Researcher: The target is an archaeal uracil-DNA glycosylase, possibly just one domain of it, and the binder is a nanobody.

Target: MVECKWYRVCPIRRFVEEGKIERRWVEEYCLRDFRKCIRFQLEERGISHPDEMLPNGELREELSMRRHI

Starting nanobody: QVQLQESGGGLVQPGGSLRLSCAASGSISSINLVGWYRQPPGKQREWVATITSTGTTLYADSVKGRFAISRDNAKNTVYLQMNDLKPEDTAVYYCNAYVGRRNSWGQGTQVTVSS

This is the structural model for those sequences.
């Protein structure tokens, strides 16, 4: 099993654990083919990206938990 | 606040080409990500391509080798060159800009690939 080095701090893992998105995102990307994950590719380049961006680039806007600050 | 306007959509035959434009109302030099998304008829919106503030390009597997995203900071515009178009590419294409932890969407432009 090949694990993405960002797995333990990634919002995707948290969203799956909270039941907000399907477990297949972790199983197919984070724990399998993490190099295809757009989040991984952006993180390796140090480029800011939204938490609600799924590994395939989809923006799941209902996951945006921004509060009024 | 960034406003986005897509253009360049239309009707093309399979194998044809189109270039989409995404014009921004403000400077794009500081925008973290500009992306193209598409919504095929009766389906959910899907990611197509992204260009970063540093010029790095990323593509969905279904469009690699056929589509090319680029940016022109002087014109505040991002382009999507679409080649070897297929019926499966038929969709409304949307531009998205991510900056300041906010996403901004354009209104969309229709691309139809049909004989």
């Amino acid at each position: 099993m090949v694990e993405c080095k960002w797995y333990r701090v990634c919002p995707i893992r948290r969203f799956v654990e909270e039941g907000k998105i399907e477990r297949r995102w972790v199983e197919e990307y984070c724990l399998r083919d993490f190099r295809k994950c757009i989040r991984f590719q952006l993180e390796e380049r140090g480029i800011s990206h939204p938490d609600e961006m799924l590994p395939n680039g989809e923006l799941r806007e209902e996951l945006s938990m921004r509060r009024h600050i | 606040q960034v406003q986005l306007q897509e253009s360049g959509g239309g009707l093309v035959q399979p194998g044809g080409s189109l270039r989409l434009s995404c014009a921004a109302s403000g400077s794009i030099s500081s925008i973290n990500l500009v992306g193209w998304y598409r919504q095929p008829p009766g389906k959910q919106r899907e990611w197509v391509a992204t260009i970063t503030s540093t010029g790095t390009t990323l593509y969905a597997d279904s469009v690699k080798g056929r589509f090319a995203i680029s940016r022109d900071n002087a014109k505040n515009t991002v382009y999507l060159q679409m080649n070897d178009l297929k019926p499966e590419d038929t969709a409304v294409y949307y531009c998205n800009a991510y900056v300041g932890r906010r996403n901004s969407w354009g209104q969309g432009t229709q691309v139809t690939v049909s004989s």

Where do they meet?

Modeller: The site spans the target's helical I38, Q41, L42 and R45, loop residues from I47 to L59, and E61, with the chain's tail alongside. Numbering is sequential along each chain, not by an antibody scheme. All structures here are computed, and each verdict on binding is a prediction from the modelled interface, not a measurement.

Researcher: Assume the nanobody takes N32R, L33F and N103T. Is binding predicted to drop?

Modeller: Yes, it is predicted to drop. Originally, binder L33 in CDR1 rests against target L42 and H49, N32 grazes the target loop, and N103 in CDR3 hydrogen-bonds to target E52. The candidate has no reliable pose, so the cause is unclear.

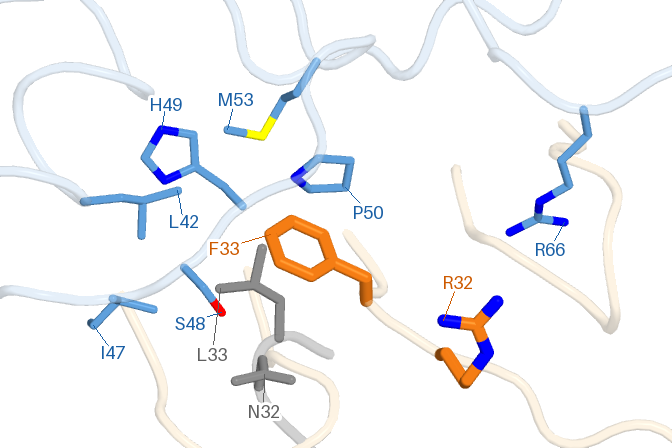
L33F and N32R near target L42, I47, S48 and H49, with old side chains gray, new ones orange and target residues blue. In every panel, a dashed line is a polar contact in that particular model; only those that persist from model to model count as bonds in the text.

Researcher: Is binding diminished in the G100N variant?

Modeller: No, it is predicted to be undiminished. Neither residue at this CDR3 position keeps a steady hold on the target. Binder L33 adds contact with target I47, but the starting design remains the running best.

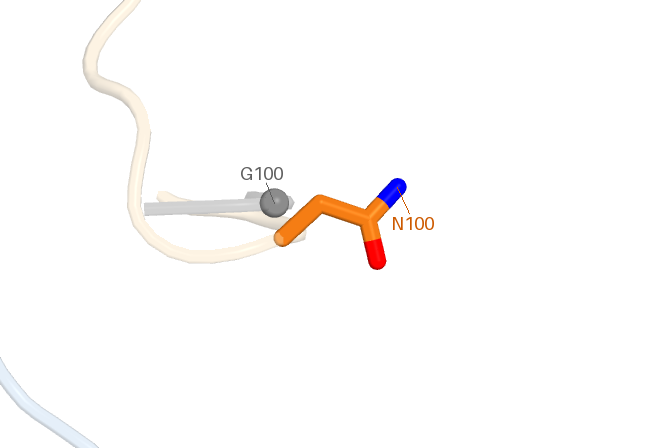
G100N, with no target residue close enough to draw.

Researcher: Following Y98W, how does the candidate compare with the running best?

Modeller: It is predicted to bind worse. Binder Y98 in CDR3 lies against target H49 and P50. With tryptophan as the only swap, the complex cannot be placed confidently, so contacts offer no explanation.

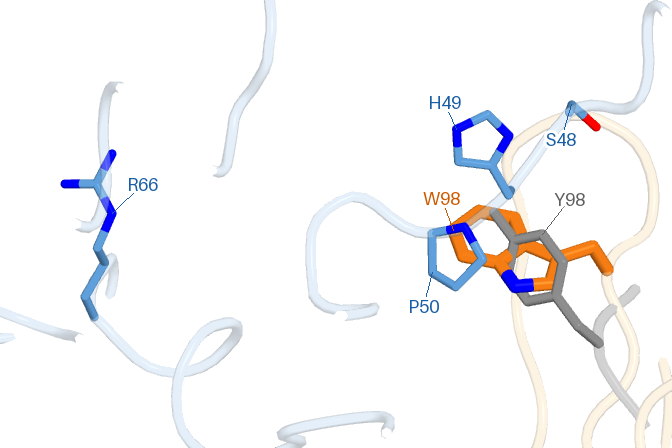
Y98W beside target S48, H49, P50 and R66.

Researcher: Suppose T54V and R101L go in. Does predicted binding fall?

Modeller: Yes, it is expected to fall. Binder T54 only brushes target I47, while R101 leans on target R66 and makes a backbone hydrogen bond there. The new arrangement is uncertain, and neither swap can be singled out.

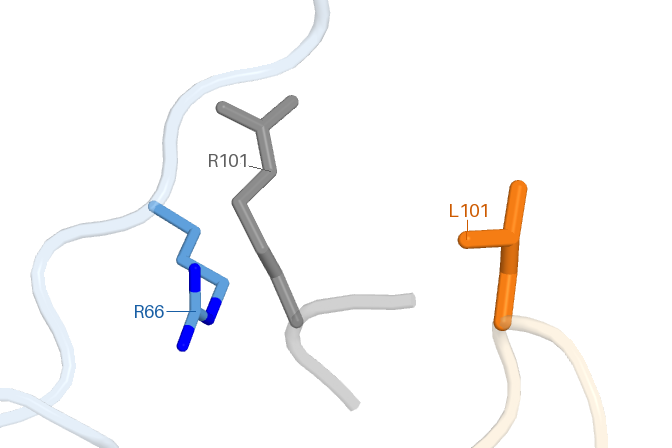
R101L near target R66, laid onto the earlier pose.

Researcher: Do L33H, T52F and N103Y diminish binding?

Modeller: Yes, predicted binding is diminished. Rings replace the binder side chains meeting target L42 and H49, I47, and E52, respectively. They may fit poorly, but there is no dependable pose to confirm it.

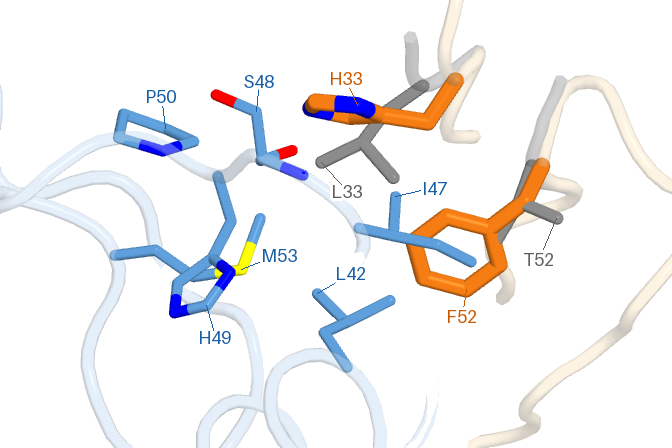
L33H and T52F near target L42, I47 and H49, laid onto the earlier pose.

Researcher: How does a candidate with T54I, Y98L and R101A compare?

Modeller: It is modelled as binding worse. It gives up the ring against target H49 and P50 and the long side chain beside target R66. Either loss might matter, though its own contacts are unresolved.

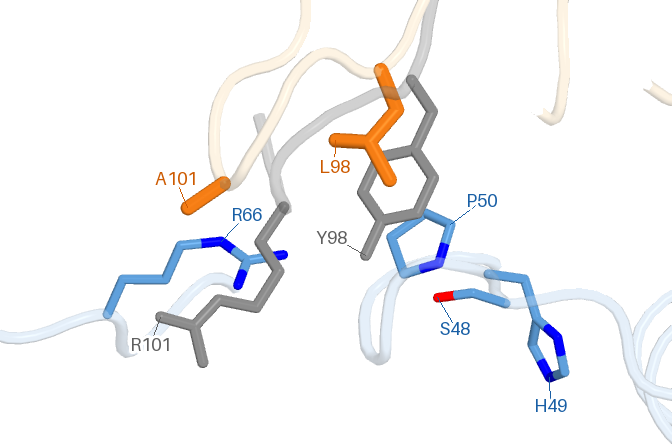
Y98L and R101A near target H49, P50 and R66, laid onto the earlier pose.

Researcher: Assume T52A, T56V and Y98W. Is binding expected to drop?

Modeller: Yes, a drop is predicted. In CDR2, T52 meets target I47 and T56 meets target R45. No convincing pose emerges after the swaps. Y98W does the same alone, so this says little about the other two.

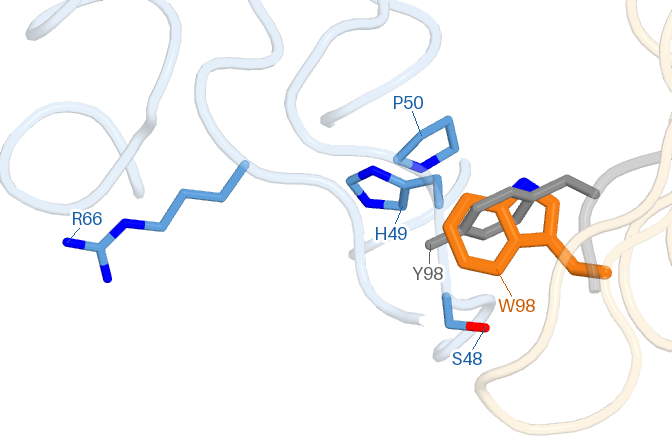
Y98W with target S48, H49, P50 and R66.

Researcher: Is binding diminished by L33F alone?

Modeller: No, it is predicted to stay about level. The pose shifts, and position 33 trades target L42 and H49 for P50, M53 and L59. Binder Y37 moves its hydrogen bond from the backbone of target G57 to that of L59, and Y98 gains one to target E52, but T52 leaves target I47. Gains and losses seem to cancel, and the swap is not kept.

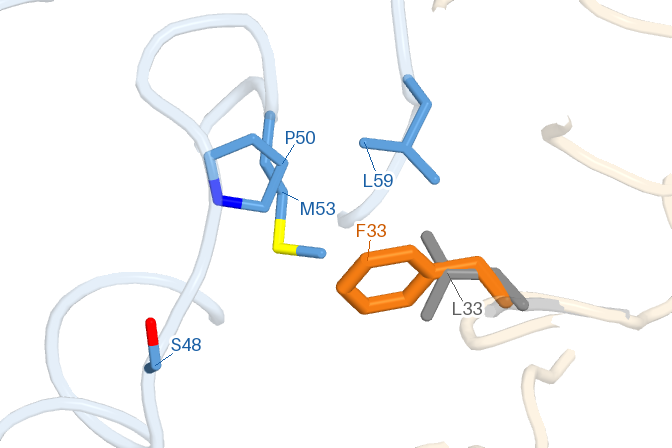
L33F near target P50, M53 and L59, with the old binder laid onto the new pose.

Researcher: After L33P, T54Y and N96D, how does binding compare?

Modeller: It is predicted to be worse, with no trustworthy pose. Proline removes the leucine against target L42 and H49 and may distort CDR1. Aspartate puts a charge where binder N96 skims the hydrophobic target L59, another possible cost.

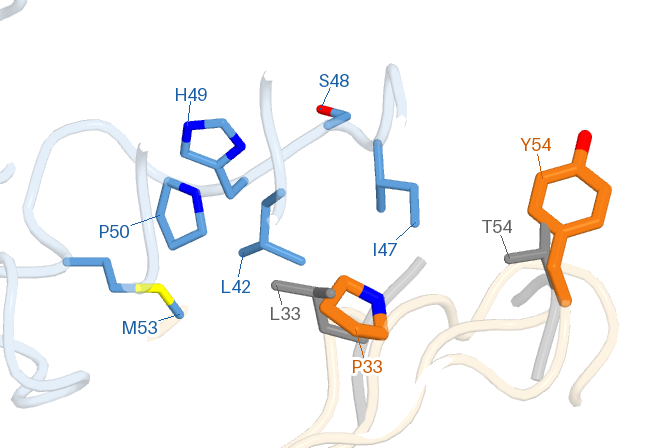
L33P and T54Y near target L42, I47 and H49, laid onto the earlier pose.

Researcher: Suppose N96W and Y98W are introduced. Is binding predicted to drop?

Modeller: No, it is predicted to rise, making this the running best. Where N96 hardly reaches target L59, W96 covers both M53 and L59, plausibly burying those hydrophobic side chains under its broad ring. Binder W98 keeps target H49 and P50 and adds S48, while N103 gains a hydrogen bond to target E61. Since Y98W alone does worse, W96 either outweighs it or helps it fit.

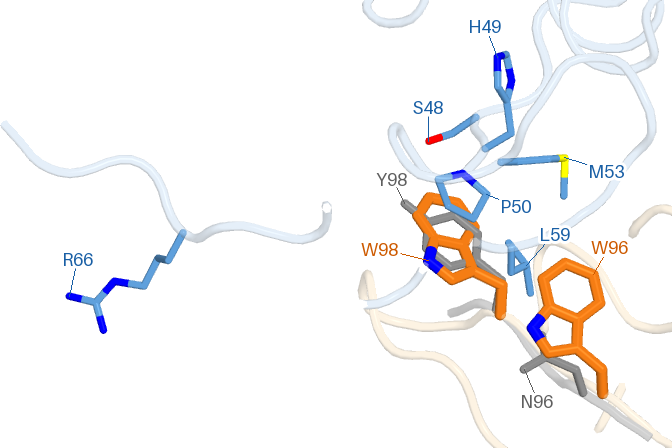
N96W and Y98W with target S48, H49, P50, M53 and L59.

Researcher: Is binding diminished when N103L is added?

Modeller: Yes, in the prediction it is. Binder N103 hydrogen-bonds to target E52 and E61, which a leucine side chain cannot do. L103 settles against target L59 instead, and W96 loses its contact there. A new hydrogen bond from W98 to target S48 apparently fails to compensate.

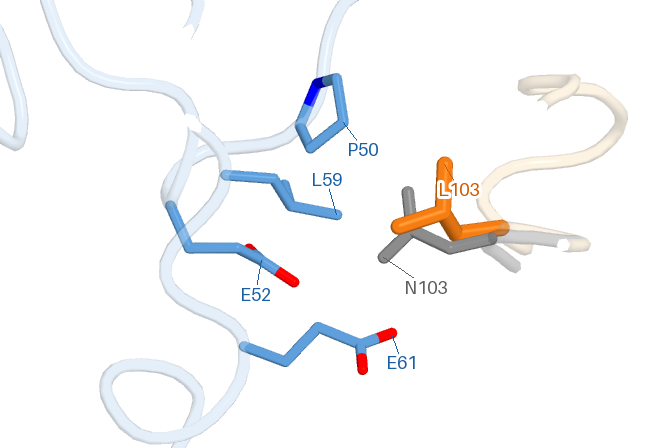
N103L among target P50, E52, L59 and E61.

Researcher: Following W98S and N103R, how does the candidate compare?

Modeller: It is predicted to bind far worse. Serine is probably too small to cover target S48, H49 and P50 as tryptophan does. Arginine might seem suited to target E52 and E61, but without a credible pose there is no evidence that it replaces the asparagine's bonds.

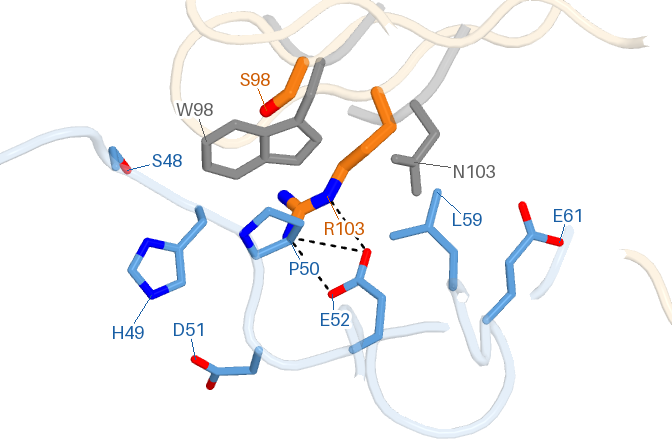
W98S and N103R near target H49, P50, E52 and E61.

Researcher: Assume T56Q, L58W and W98E. Does predicted binding fall?

Modeller: Yes, it is predicted to fall sharply. Binder T56 and L58 sit along the target helix, with L58 against I38, Q41 and L42. Tryptophan might crowd that spot, while glutamate removes the ring over target H49 and P50. The new contacts cannot be established.

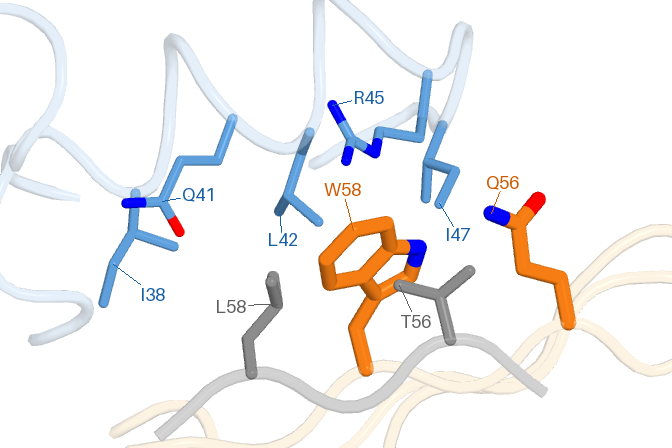
L58W and T56Q beside target I38, Q41, L42 and R45.

Researcher: Is binding diminished with N32I, T56V and G100N?

Modeller: No, it is predicted to be enhanced, and all three join the running best. Binder I32 rests on target S48, which asparagine only grazes. V56 keeps threonine's contact with target R45, and N100 has no steady partner. Extra nonpolar surface at 32 and 56 may help, though neither is isolated.

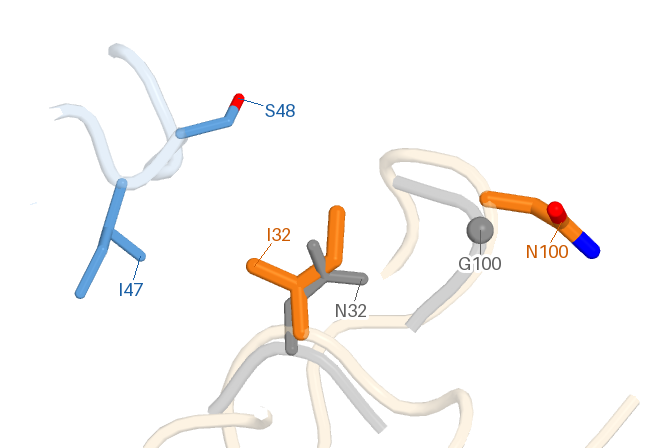
N32I and G100N, with target I47 and S48.

Researcher: With W96N, W98Y and N103H, how does binding compare?

Modeller: It is predicted to be worse. The reversions give up target M53 and S48 and loosen the contact with L59. Binder H103 touches target P50, L59 and E61 and bonds to E52, but lacks the hydrogen bond to E61. Its added packing apparently cannot cover those losses.

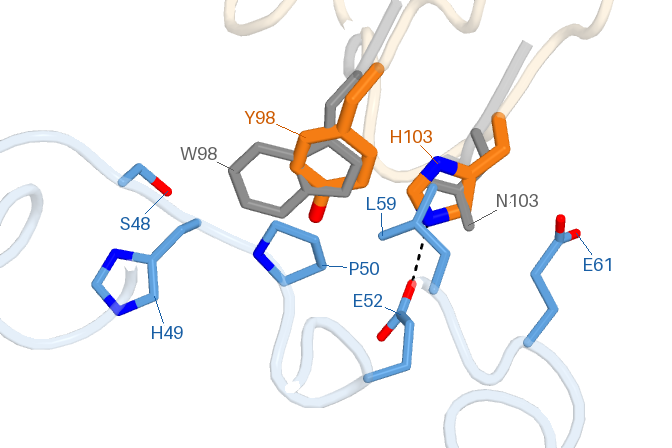
N103H and W98Y near target H49, P50, E52 and E61.

Researcher: Suppose I32Q, L33T and V56Q go in. Is a drop predicted?

Modeller: Yes, a large drop is predicted. Binder Q32 still meets target S48, but T33 loses target L42 and H49, and Q56 scarcely reaches target R45. Making these hydrophobic positions polar seems to loosen the fit, even though both CDR3 tryptophans gain contacts.

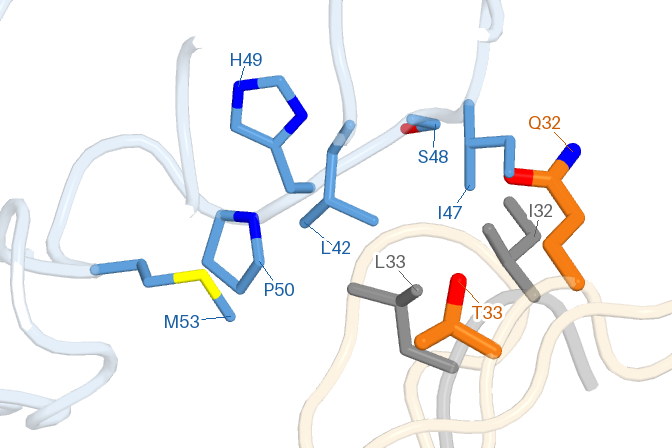
L33T and I32Q near target L42, I47, S48 and H49.

Researcher: Does T52A diminish binding?

Modeller: No, predicted binding is enhanced, and the swap is kept. Alanine touches target I47 just as threonine does, so the contacts do not explain the gain. A small side chain without a hydroxyl may sit more easily against isoleucine.

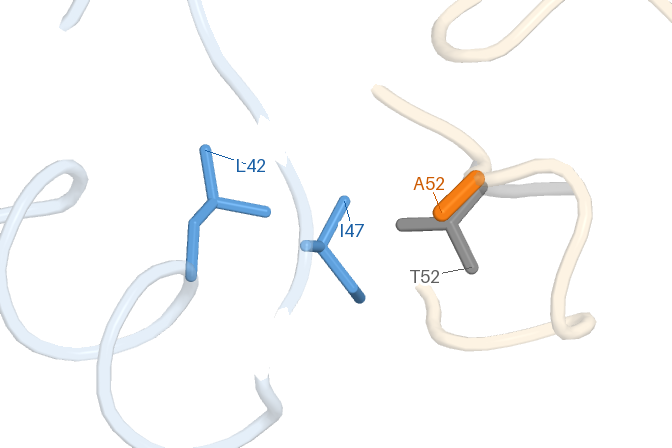
T52A beside target L42 and I47.

Researcher: Following I32K, T57I and L58F, how does the candidate compare?

Modeller: It is expected to bind far worse. Binder K32 only brushes target S48, and V56 loses a contact it has with target I47 in the running best. F58 keeps leucine's partners on the helix, and position 57 has no steady contact either way. Looser packing around target I47 and S48 may contribute, but no swap is isolated.

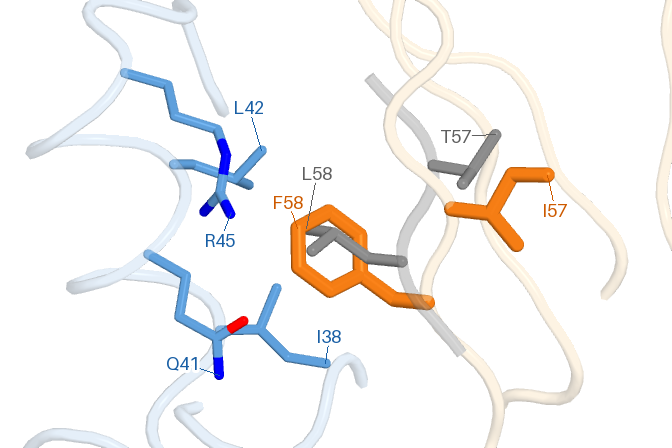
L58F and T57I, with target I38, Q41, L42 and R45.

Researcher: Assume T50W and R102E. Is binding predicted to drop?

Modeller: Yes, it is predicted to drop steeply. Binder T50 hardly meets target I38, whereas W50 reaches I38, L42, M53 and G57. Yet L33 loses target H49 and L58 loses target Q41, suggesting that the bulk displaces its neighbours. R102E also reverses a charge and ends a faint contact with target H68 and I69, so either swap could be responsible.

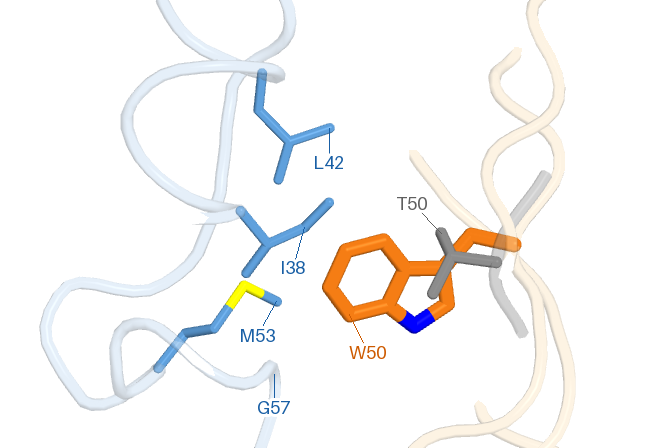
T50W among target I38, L42, M53 and G57.

Researcher: Which design is best overall?

Modeller: The one carrying N32I, T52A, T56V, N96W, Y98W and G100N. It is predicted to bind far better than the start, though confidence in its interface is moderate, and binder R101 sits near the like charge of target R67.

Final nanobody: QVQLQESGGGLVQPGGSLRLSCAASGSISSIILVGWYRQPPGKQREWVATIASTGVTLYADSVKGRFAISRDNAKNTVYLQMNDLKPEDTAVYYCWAWVNRRNSWGQGTQVTVSS

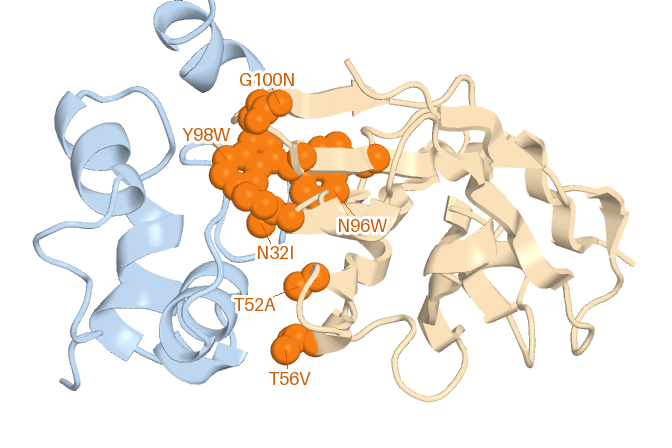
The final complex, with the target pale blue, the binder pale orange and side chains that differ from the start as orange spheres.

Researcher: What does this target want from a binder?

Modeller: The predictions favor broad hydrophobic coverage with a polar edge. In CDR3, that means tryptophans together at 96 and 98, over target M53 and L59 and the S48 to P50 stretch, with asparagine at 103 bonding to target E52 and E61.

Along the target helix and adjoining loop, they favor small to medium nonpolar side chains: binder I32, L33, A52, V56 and L58. The framework supplies contacts too, though these are never varied: Y37 with target G57 and L59, W47 with target I38 and G57, and W105 with target L59 and E61.

They disfavor leucine at 103 and W98 without W96. With less certainty, because the swaps come in groups, they also disfavor polar replacements at 32, 33 and 56, bulky rings at 50 and 58, and losing the ring at 98.